The starting design was an antibody Fv that sat across a mostly helical face of a DUF309 domain-containing protein from Campylobacterota. All structures and binding outcomes here were computed, not measured.

Target: MLSMNEDLEGALKQYIILLDKGEYFDAHEVLEEAWHPLRLNKDPLANLTKGLINGAVAFEHLKRNKSNASEKARKVMTSYEKHKEIYSDEIRYAILFKAACIKIEELKSAYPEVWC

Starting design, numbered sequentially along each chain: VH: EVQLVQSGAEVKKPGASVKVSCKASGYTFTRYSMHWVRQAPGQGLEWIGGIYLLTGRPIYRRKFQGRVTMTADTSTSTVYMELSSLRSEDTAVYYCARRRHGQYDYWGQGTLVTVSS VL: DVQVTQSPSSLSASVGDRVTITCRSSQSLESSRGLDGLSWYLHKPGKAPQLLIYETDTRASGVPDRFSGSGSGTDFTLTISSLQPEDFATYYCMQSVYRPITFGQGTKVEIK

This is the structural model for those sequences.
Amino acid sequence: MLSMNEDLEGALKQYIILLDKGEYFDAHEVLEEAWHPLRLNKDPLANLTKGLINGAVAFEHLKRNKSNASEKARKVMTSYEKHKEIYSDEIRYAILFKAACIKIEELKSAYPEVWC
Amino acid sequence: EVQLVQSGAEVKKPGASVKVSCKASGYTFTRYSMHWVRQAPGQGLEWIGGIYLLTGRPIYRRKFQGRVTMTADTSTSTVYMELSSLRSEDTAVYYCARRRHGQYDYWGQGTLVTVSS
Amino acid sequence: DVQVTQSPSSLSASVGDRVTITCRSSQSLESSRGLDGLSWYLHKPGKAPQLLIYETDTRASGVPDRFSGSGSGTDFTLTISSLQPEDFATYYCMQSVYRPITFGQGTKVEIK
Repeated sequence: MLSMNEDLEGALKQYIILLDKGEYFDAHEVLEEAWHPLRLNKDPLANLTKGLINGAVAFEHLKRNKSNASEKARKVMTSYEKHKEIYSDEIRYAILFKAACIKIEELKSAYPEVWC
Repeated sequence: EVQLVQSGAEVKKPGASVKVSCKASGYTFTRYSMHWVRQAPGQGLEWIGGIYLLTGRPIYRRKFQGRVTMTADTSTSTVYMELSSLRSEDTAVYYCARRRHGQYDYWGQGTLVTVSS
Repeated sequence: DVQVTQSPSSLSASVGDRVTITCRSSQSLESSRGLDGLSWYLHKPGKAPQLLIYETDTRASGVPDRFSGSGSGTDFTLTISSLQPEDFATYYCMQSVYRPITFGQGTKVEIK
């Protein structure tokens, strides 16, 4: 039985709230639980969801600010940049996916030196 | 000062349910999730799950899905964990712990739940 | 599930001794998205567990300098440079890189 952990709609709502709170580690965790069944079932949204997971991880690296934080952030951000292109107005939960991508883009703009 | 205060010890029979409470103080209750971890006699620590307090969204370890329910009352800053269909192997000390940045920075004092015939 | 295994399960030491506890993960904790989710906890009977080290090597607030963490990949170490009377307790590592979150079985540090 799929649990609430694996509910994509609820996971996206929680992800957006956690990004707003700067809790990027928790954001990646909640979305990862919903991502696993998508990956196993080869759902067309698996890679978009993976991109968002990696987007949150980038900002966790920057928040921790350990050795090579910017390099690690850029590495995982490549996944988000590649997979955000899956978004369209026609996908399941399009409004939530769009809101999540917007949050990542807003966070990116706060660290312009990291991405350029 | 952050404090997590749990309800008192419980003795239950197999097949019953138990509901343990955890009252938080000293911080904004909904800012961080609350998780539950248990320790059976002679065993290590075992993660059960958690609850995101702003939304009420739970996350459960797979082995407990179907038997555990986590809820919260924001008006009293209290989290509850209910475990049903109790078995003798559920005998343990149950802890609530505040999850921050992927780790547990504050823990409750623990609640002993004993399941015996 | 990713298992973490501590060594030793118990040890006897005197005040002033250097103590080393290891934690070995069944999978590399670096293979995921590069996040560091290895932490160490201290637990005394009848008391709440206490966070000592998070992110492998970062001391939690109020934790004395004698506690240090190190490691990468599958192998991690907690070191107590000079054991104090209040350090006799059980120590647990925890990984939170993979779900489910898992703890080591514990290492009991006893007075010699």

Heavy-chain CDR-H2 lay against the target's N-terminal region, while Arg99 of each antibody chain paired with target Glu29. Light-chain CDR-L1 covered the surface around target Phe25 and Val57, and acidic residues in CDR-L2 met target Arg64 and Lys66.

The thing to know about the first candidate, light-chain Leu35 to Ser with Asp57 to Gln, was that it greatly weakened the predicted interaction. Leu35 had nestled among target Phe25, His28, Val57, Glu60 and His61, and Asp57 had formed a salt bridge with target Lys66. The candidate could not be placed reliably, so lost hydrophobic packing and charge pairing were only likely explanations.

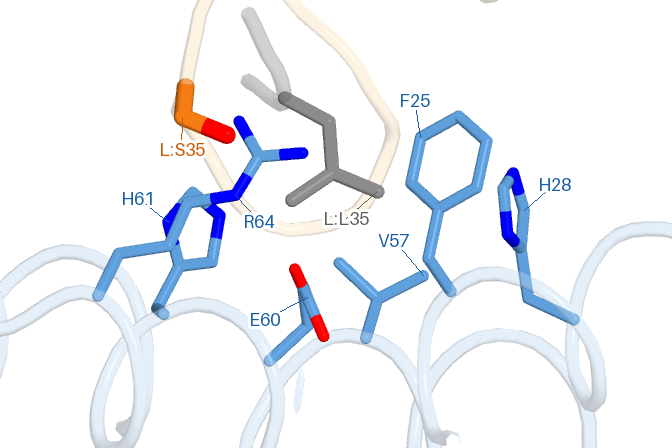
Light-chain Leu35 to Ser, overlaid on the earlier pose, with the old side chain gray, the new one orange and target residues including Phe25, Val57 and His61 blue. These views use one predicted model apiece and draw its polar contacts as dashes; some don't hold up in repeat predictions, and the text doesn't count them.

The candidate with heavy-chain Ile59 to Ser and His101 to Arg was predicted to bind more strongly than the starting design. Ile59 had rested against target Asn5 and Glu33, whereas serine only grazed Glu33. Position 101 traded a hydrogen bond to target Lys63 for a backbone hydrogen bond to target Asp26, although its positive charge now lay near Lys63. The pose also shifted, letting the backbone of heavy-chain Thr30 and Arg31 bond to target Gln14. Neither substitution could be credited alone, and both were carried forward.

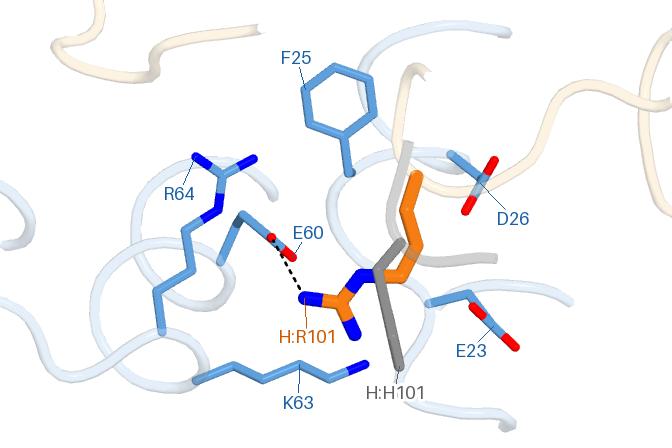
Heavy-chain His101 to Arg, with target Asp26, Lys63 and Arg64.

Applied to the best design so far, heavy-chain Thr55 to Val with light-chain Ser32 to Asp favored modelled binding. Threonine had touched target Gly10, while valine lay against Asp7 and Ala11, perhaps a better nonpolar fit. Light-chain position 32 made no lasting contact before or after, though an indirect contribution remained possible. Both were kept.

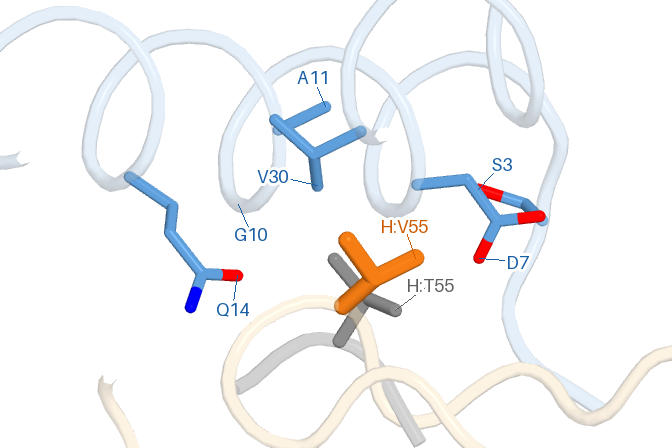
Heavy-chain Thr55 to Val, with target Asp7, Gly10 and Ala11.

What heavy-chain Arg100 to Asn and light-chain Leu35 to Pro did to predicted binding was weaken it. Asparagine lost the arginine's salt bridge to target Glu23. In a shifted pose, proline retained target Phe25 and Arg64 but no longer reached Val57, Glu60 or His61. Either loss could have mattered, and the pair was dropped.

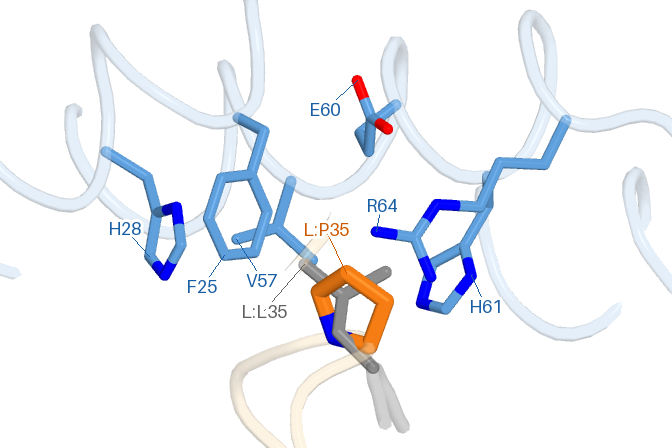
Light-chain Leu35 to Pro, with target Phe25, Val57 and Arg64.

Heavy-chain Ser59 to Phe with Arg101 to His: computed binding deteriorated sharply against the best design so far. Phenylalanine found no stable partner where serine had brushed target Glu33. Histidine kept the backbone bond to target Asp26 and added a hydrogen bond to Glu23. These contacts did not explain so large a decline, and neither substitution was retained.

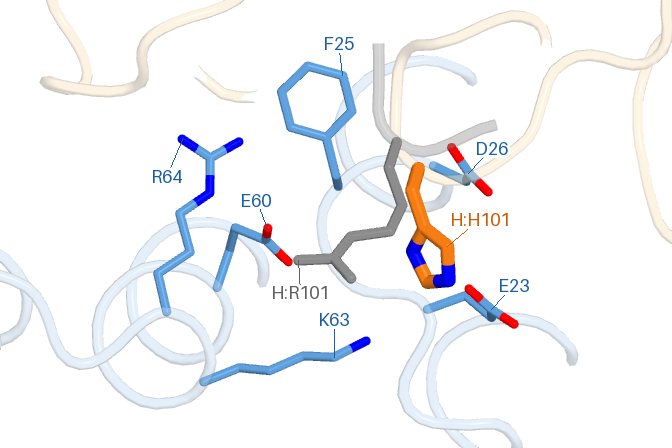
Heavy-chain Arg101 to His, with target Glu23, Asp26 and Lys63.

The main point about light-chain Gly34 to Thr was that it severely weakened the modelled interaction. Glycine had skimmed target His61 and Lys72; threonine held no consistent contact, and the pose moved. Glycine permits backbone angles that a branched residue resists, so it may have shaped the loop that positioned light-chain Arg33 and Leu35. It stayed.

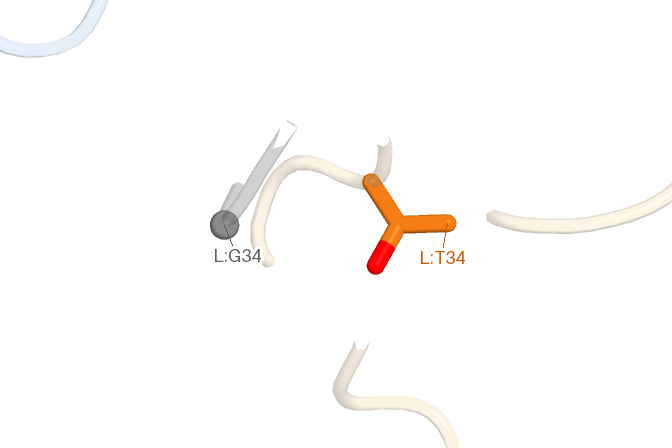
Light-chain Gly34 to Thr, with the old binder overlaid on the new pose and no target residue close enough to draw.

With heavy-chain Leu54 to Glu, the next candidate was expected to bind more strongly than the best design so far. Leucine had simply leaned on target Gln14. Glutamate hydrogen-bonded to that residue, lay along target Ile17 and Lys21, and formed a salt bridge with the lysine. The backbone bonds from heavy-chain Thr30 and Arg31 also moved from Gln14 to Lys21. A carboxylate plausibly suited this site because both the amide and the lysine could donate hydrogen bonds to it. Glu54 was carried forward.

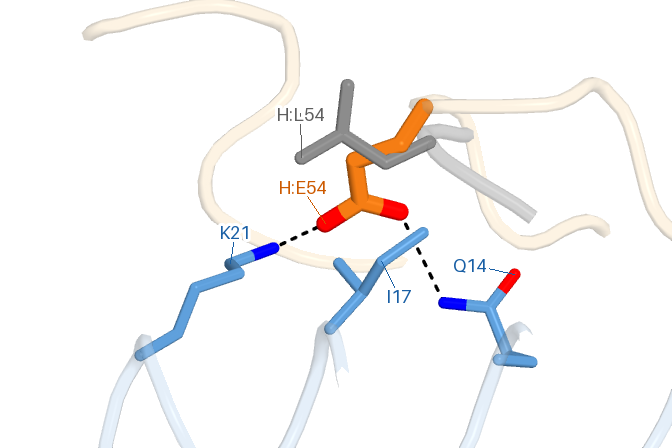
Heavy-chain Leu54 to Glu near target Gln14, Ile17 and Lys21, with the old binder overlaid on the new pose.

Applied alone to this design, light-chain Leu35 to Pro disfavored predicted binding. Proline still met target Phe25, Val57 and Glu60, and exchanged His61 for His28. However, neighboring light-chain Arg33 lost its hold on target Ile53, Asn54 and Val57, suggesting that the rigid ring disturbed the loop. Leucine was retained.

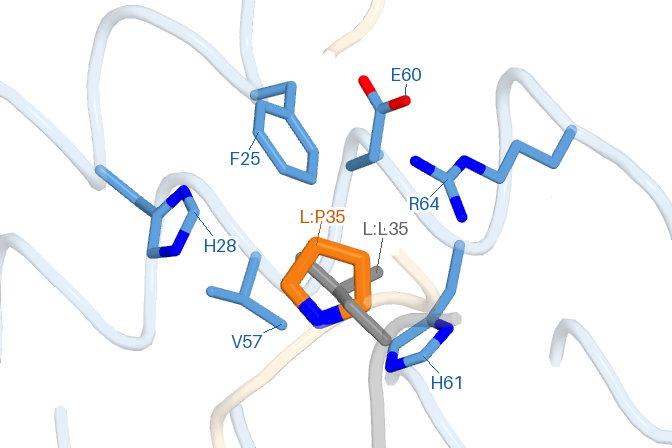
Light-chain Leu35 to Pro, with target Phe25, His28, Val57 and His61.

What heavy-chain Tyr52 to Leu did to computed binding was leave it about as it was. Leucine kept the tyrosine's contacts with target Leu18 and Asp26 but lost Gln14 and Val30. New packing by heavy-chain Glu54 and Val55 may have made up the difference. The substitution was not adopted.

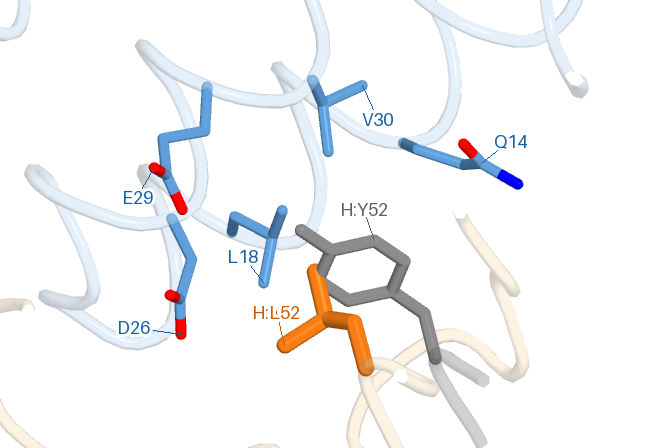
Heavy-chain Tyr52 to Leu, with target Gln14, Leu18, Asp26 and Val30.

Heavy-chain Tyr52 to Leu with Arg57 to Asn: predicted binding fell far below that of the best design so far. Arginine had hydrogen-bonded to the backbone of target Met4 and Asn5 while lying against Ala11 and Gln14; the shorter asparagine kept only Gln14. This time leucine lost target Leu18 and Asp26. Shortening two CDR-H2 side chains at once may have been more than the loop could absorb, and the pair was discarded.

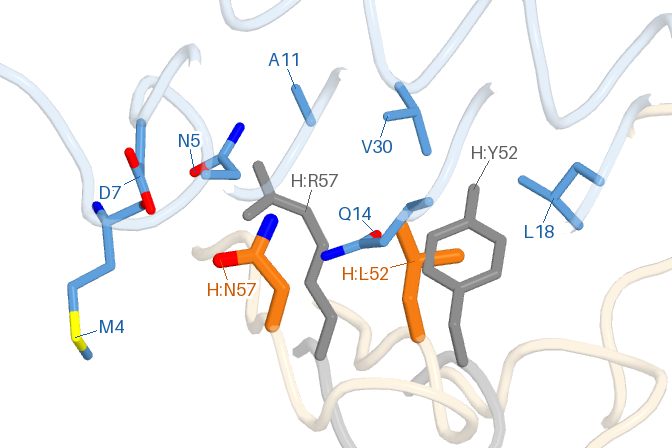
Heavy-chain Tyr52 to Leu and Arg57 to Asn, with target Met4, Asn5, Gln14 and Leu18.

The thing to note about heavy-chain Ser33 to Lys with light-chain Ser96 to Phe was that it greatly weakened the computed interaction. Both serines had made only glancing contact. Lysine gained salt bridges to target Glu29 and Glu33, and phenylalanine settled against target Phe25, but heavy-chain Thr30 and Arg31 lost their backbone bonds to target Lys21. The added bulk may have displaced better contacts than it created. Both serines stayed.

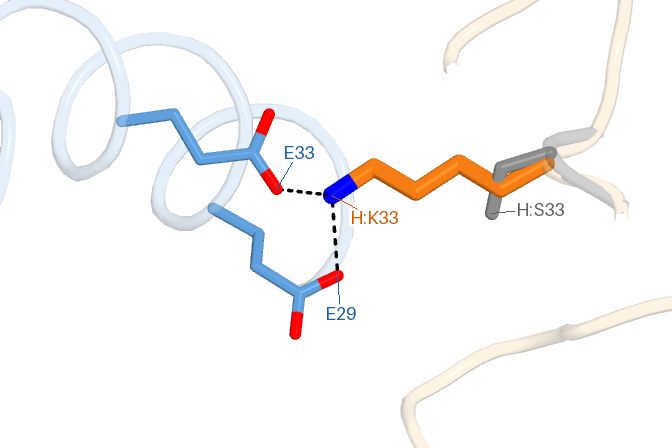
Heavy-chain Ser33 to Lys near target Glu29 and Glu33, with the old binder overlaid on the new pose.

The candidate carrying only heavy-chain Arg57 to Asn was predicted to bind less strongly than the best design so far. Asparagine hydrogen-bonded to target Asn5 but gave up Met4, Ala11 and Gln14, and it was not kept. The penalty was milder than when heavy-chain Leu52 accompanied it, suggesting that Tyr52 mattered more once the arginine's reach was gone.

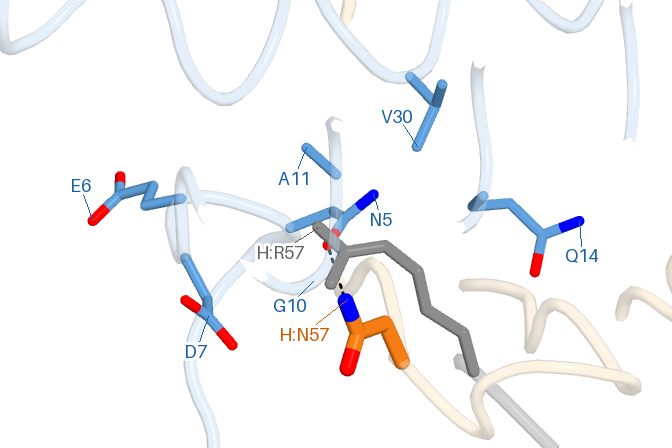
Heavy-chain Arg57 to Asn, with target Asn5, Ala11 and Gln14.

Introduced into the best design so far, heavy-chain Glu54 to Phe disfavored modelled binding. The ring lay against target Gly10, Lys13 and Gln14, without the hydrogen bond to Gln14 or the salt bridge to Lys21. Glutamate, which remained, had now outperformed both leucine and phenylalanine, pointing to polar pairing as its advantage.

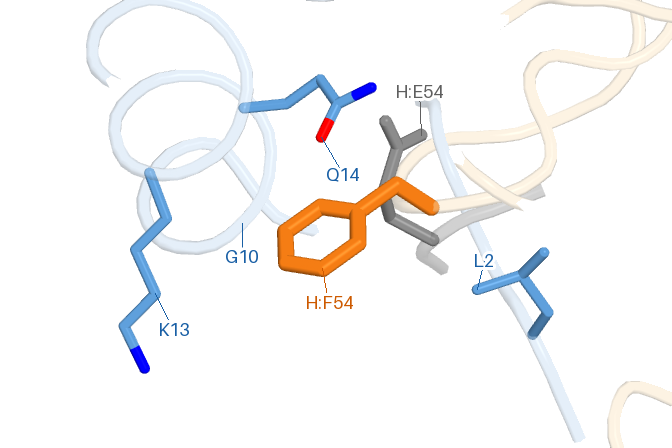
Heavy-chain Glu54 to Phe near target Gly10, Lys13 and Gln14, with the old binder overlaid on the new pose.

What heavy-chain Arg57 to Asn and heavy-chain Arg99 to Tyr did together was leave predicted binding roughly unchanged. Asparagine merely touched target Met4, without the arginine's hydrogen bonds. Tyrosine replaced the salt bridge to target Glu29 with a hydrogen bond and packing. Since Asn57 alone had been unfavorable, tyrosine appeared to compensate, but the pair was not carried forward.

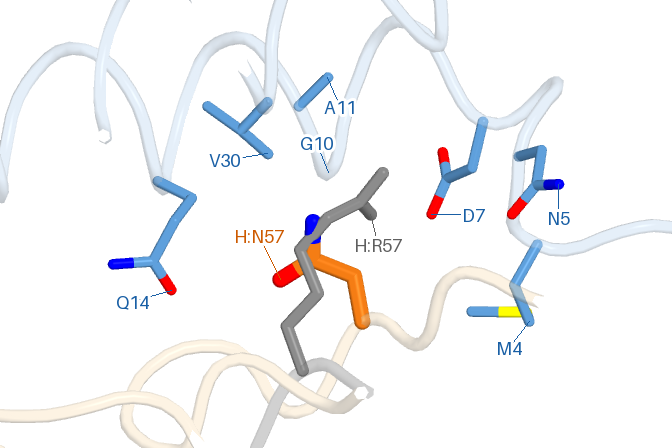
Heavy-chain Arg57 to Asn, with target Met4, Asn5 and Gln14.

Light-chain Arg33 to Asn: computed binding held about steady against the best design so far. Asparagine lost the salt bridge to target Glu32 and the contacts with Ile53 and Asn54, yet kept the packing against Val57 and the backbone bond to His61. The arginine's charged tip apparently added little overall, though the design was left unchanged.

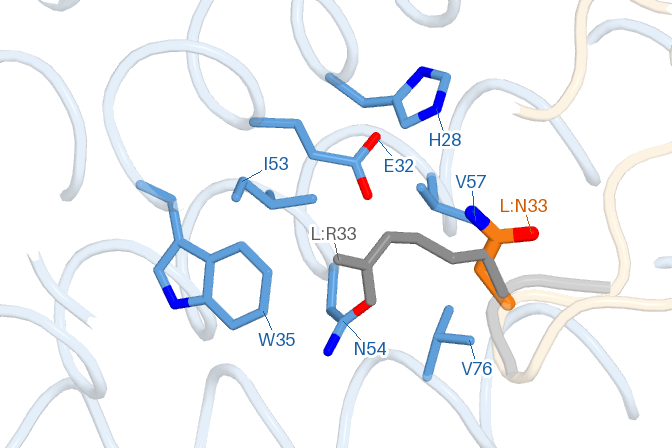
Light-chain Arg33 to Asn, with target Glu32, Ile53, Asn54 and Val57.

The best design overall combined heavy-chain Leu54 to Glu, Thr55 to Val, Ile59 to Ser and His101 to Arg with light-chain Ser32 to Asp. It was predicted to bind far better than the starting design, with a confidently modelled interface.

Final design: VH: EVQLVQSGAEVKKPGASVKVSCKASGYTFTRYSMHWVRQAPGQGLEWIGGIYLEVGRPSYRRKFQGRVTMTADTSTSTVYMELSSLRSEDTAVYYCARRRRGQYDYWGQGTLVTVSS VL: DVQVTQSPSSLSASVGDRVTITCRSSQSLESDRGLDGLSWYLHKPGKAPQLLIYETDTRASGVPDRFSGSGSGTDFTLTISSLQPEDFATYYCMQSVYRPITFGQGTKVEIK

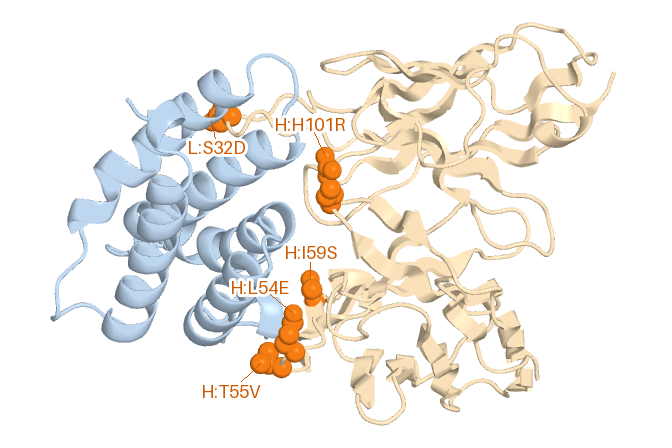
The final complex, with the target pale blue, the binder pale orange and side chains that differ from the start as orange spheres.

On the heavy chain, the predictions favored an acidic residue at 54, facing target Gln14 and Lys21, and a long hydrogen-bond donor at 57, reaching the target's N-terminal backbone. Val55, Ser59 and Arg101, like light-chain Asp32, earned support only in pairs. Heavy-chain position 52 accepted leucine while Arg57 was present, and heavy-chain 99 could meet target Glu29 with arginine or, alongside Asn57, tyrosine.

On the light chain, they favored glycine at 34 and leucine at 35 over target Phe25 and Val57, while position 33 tolerated losing its charge. Light-chain Glu55 and Asp57 complemented the target's Arg64 and Lys66 patch, and light-chain Arg99 its Glu29 and Glu33, though none was tested alone. The predictions argued against hydrophobic residues at heavy-chain 54, threonine at light-chain 34, proline at light-chain 35, and enlarging heavy-chain Ser33 and light-chain Ser96 together, even when that added salt bridges.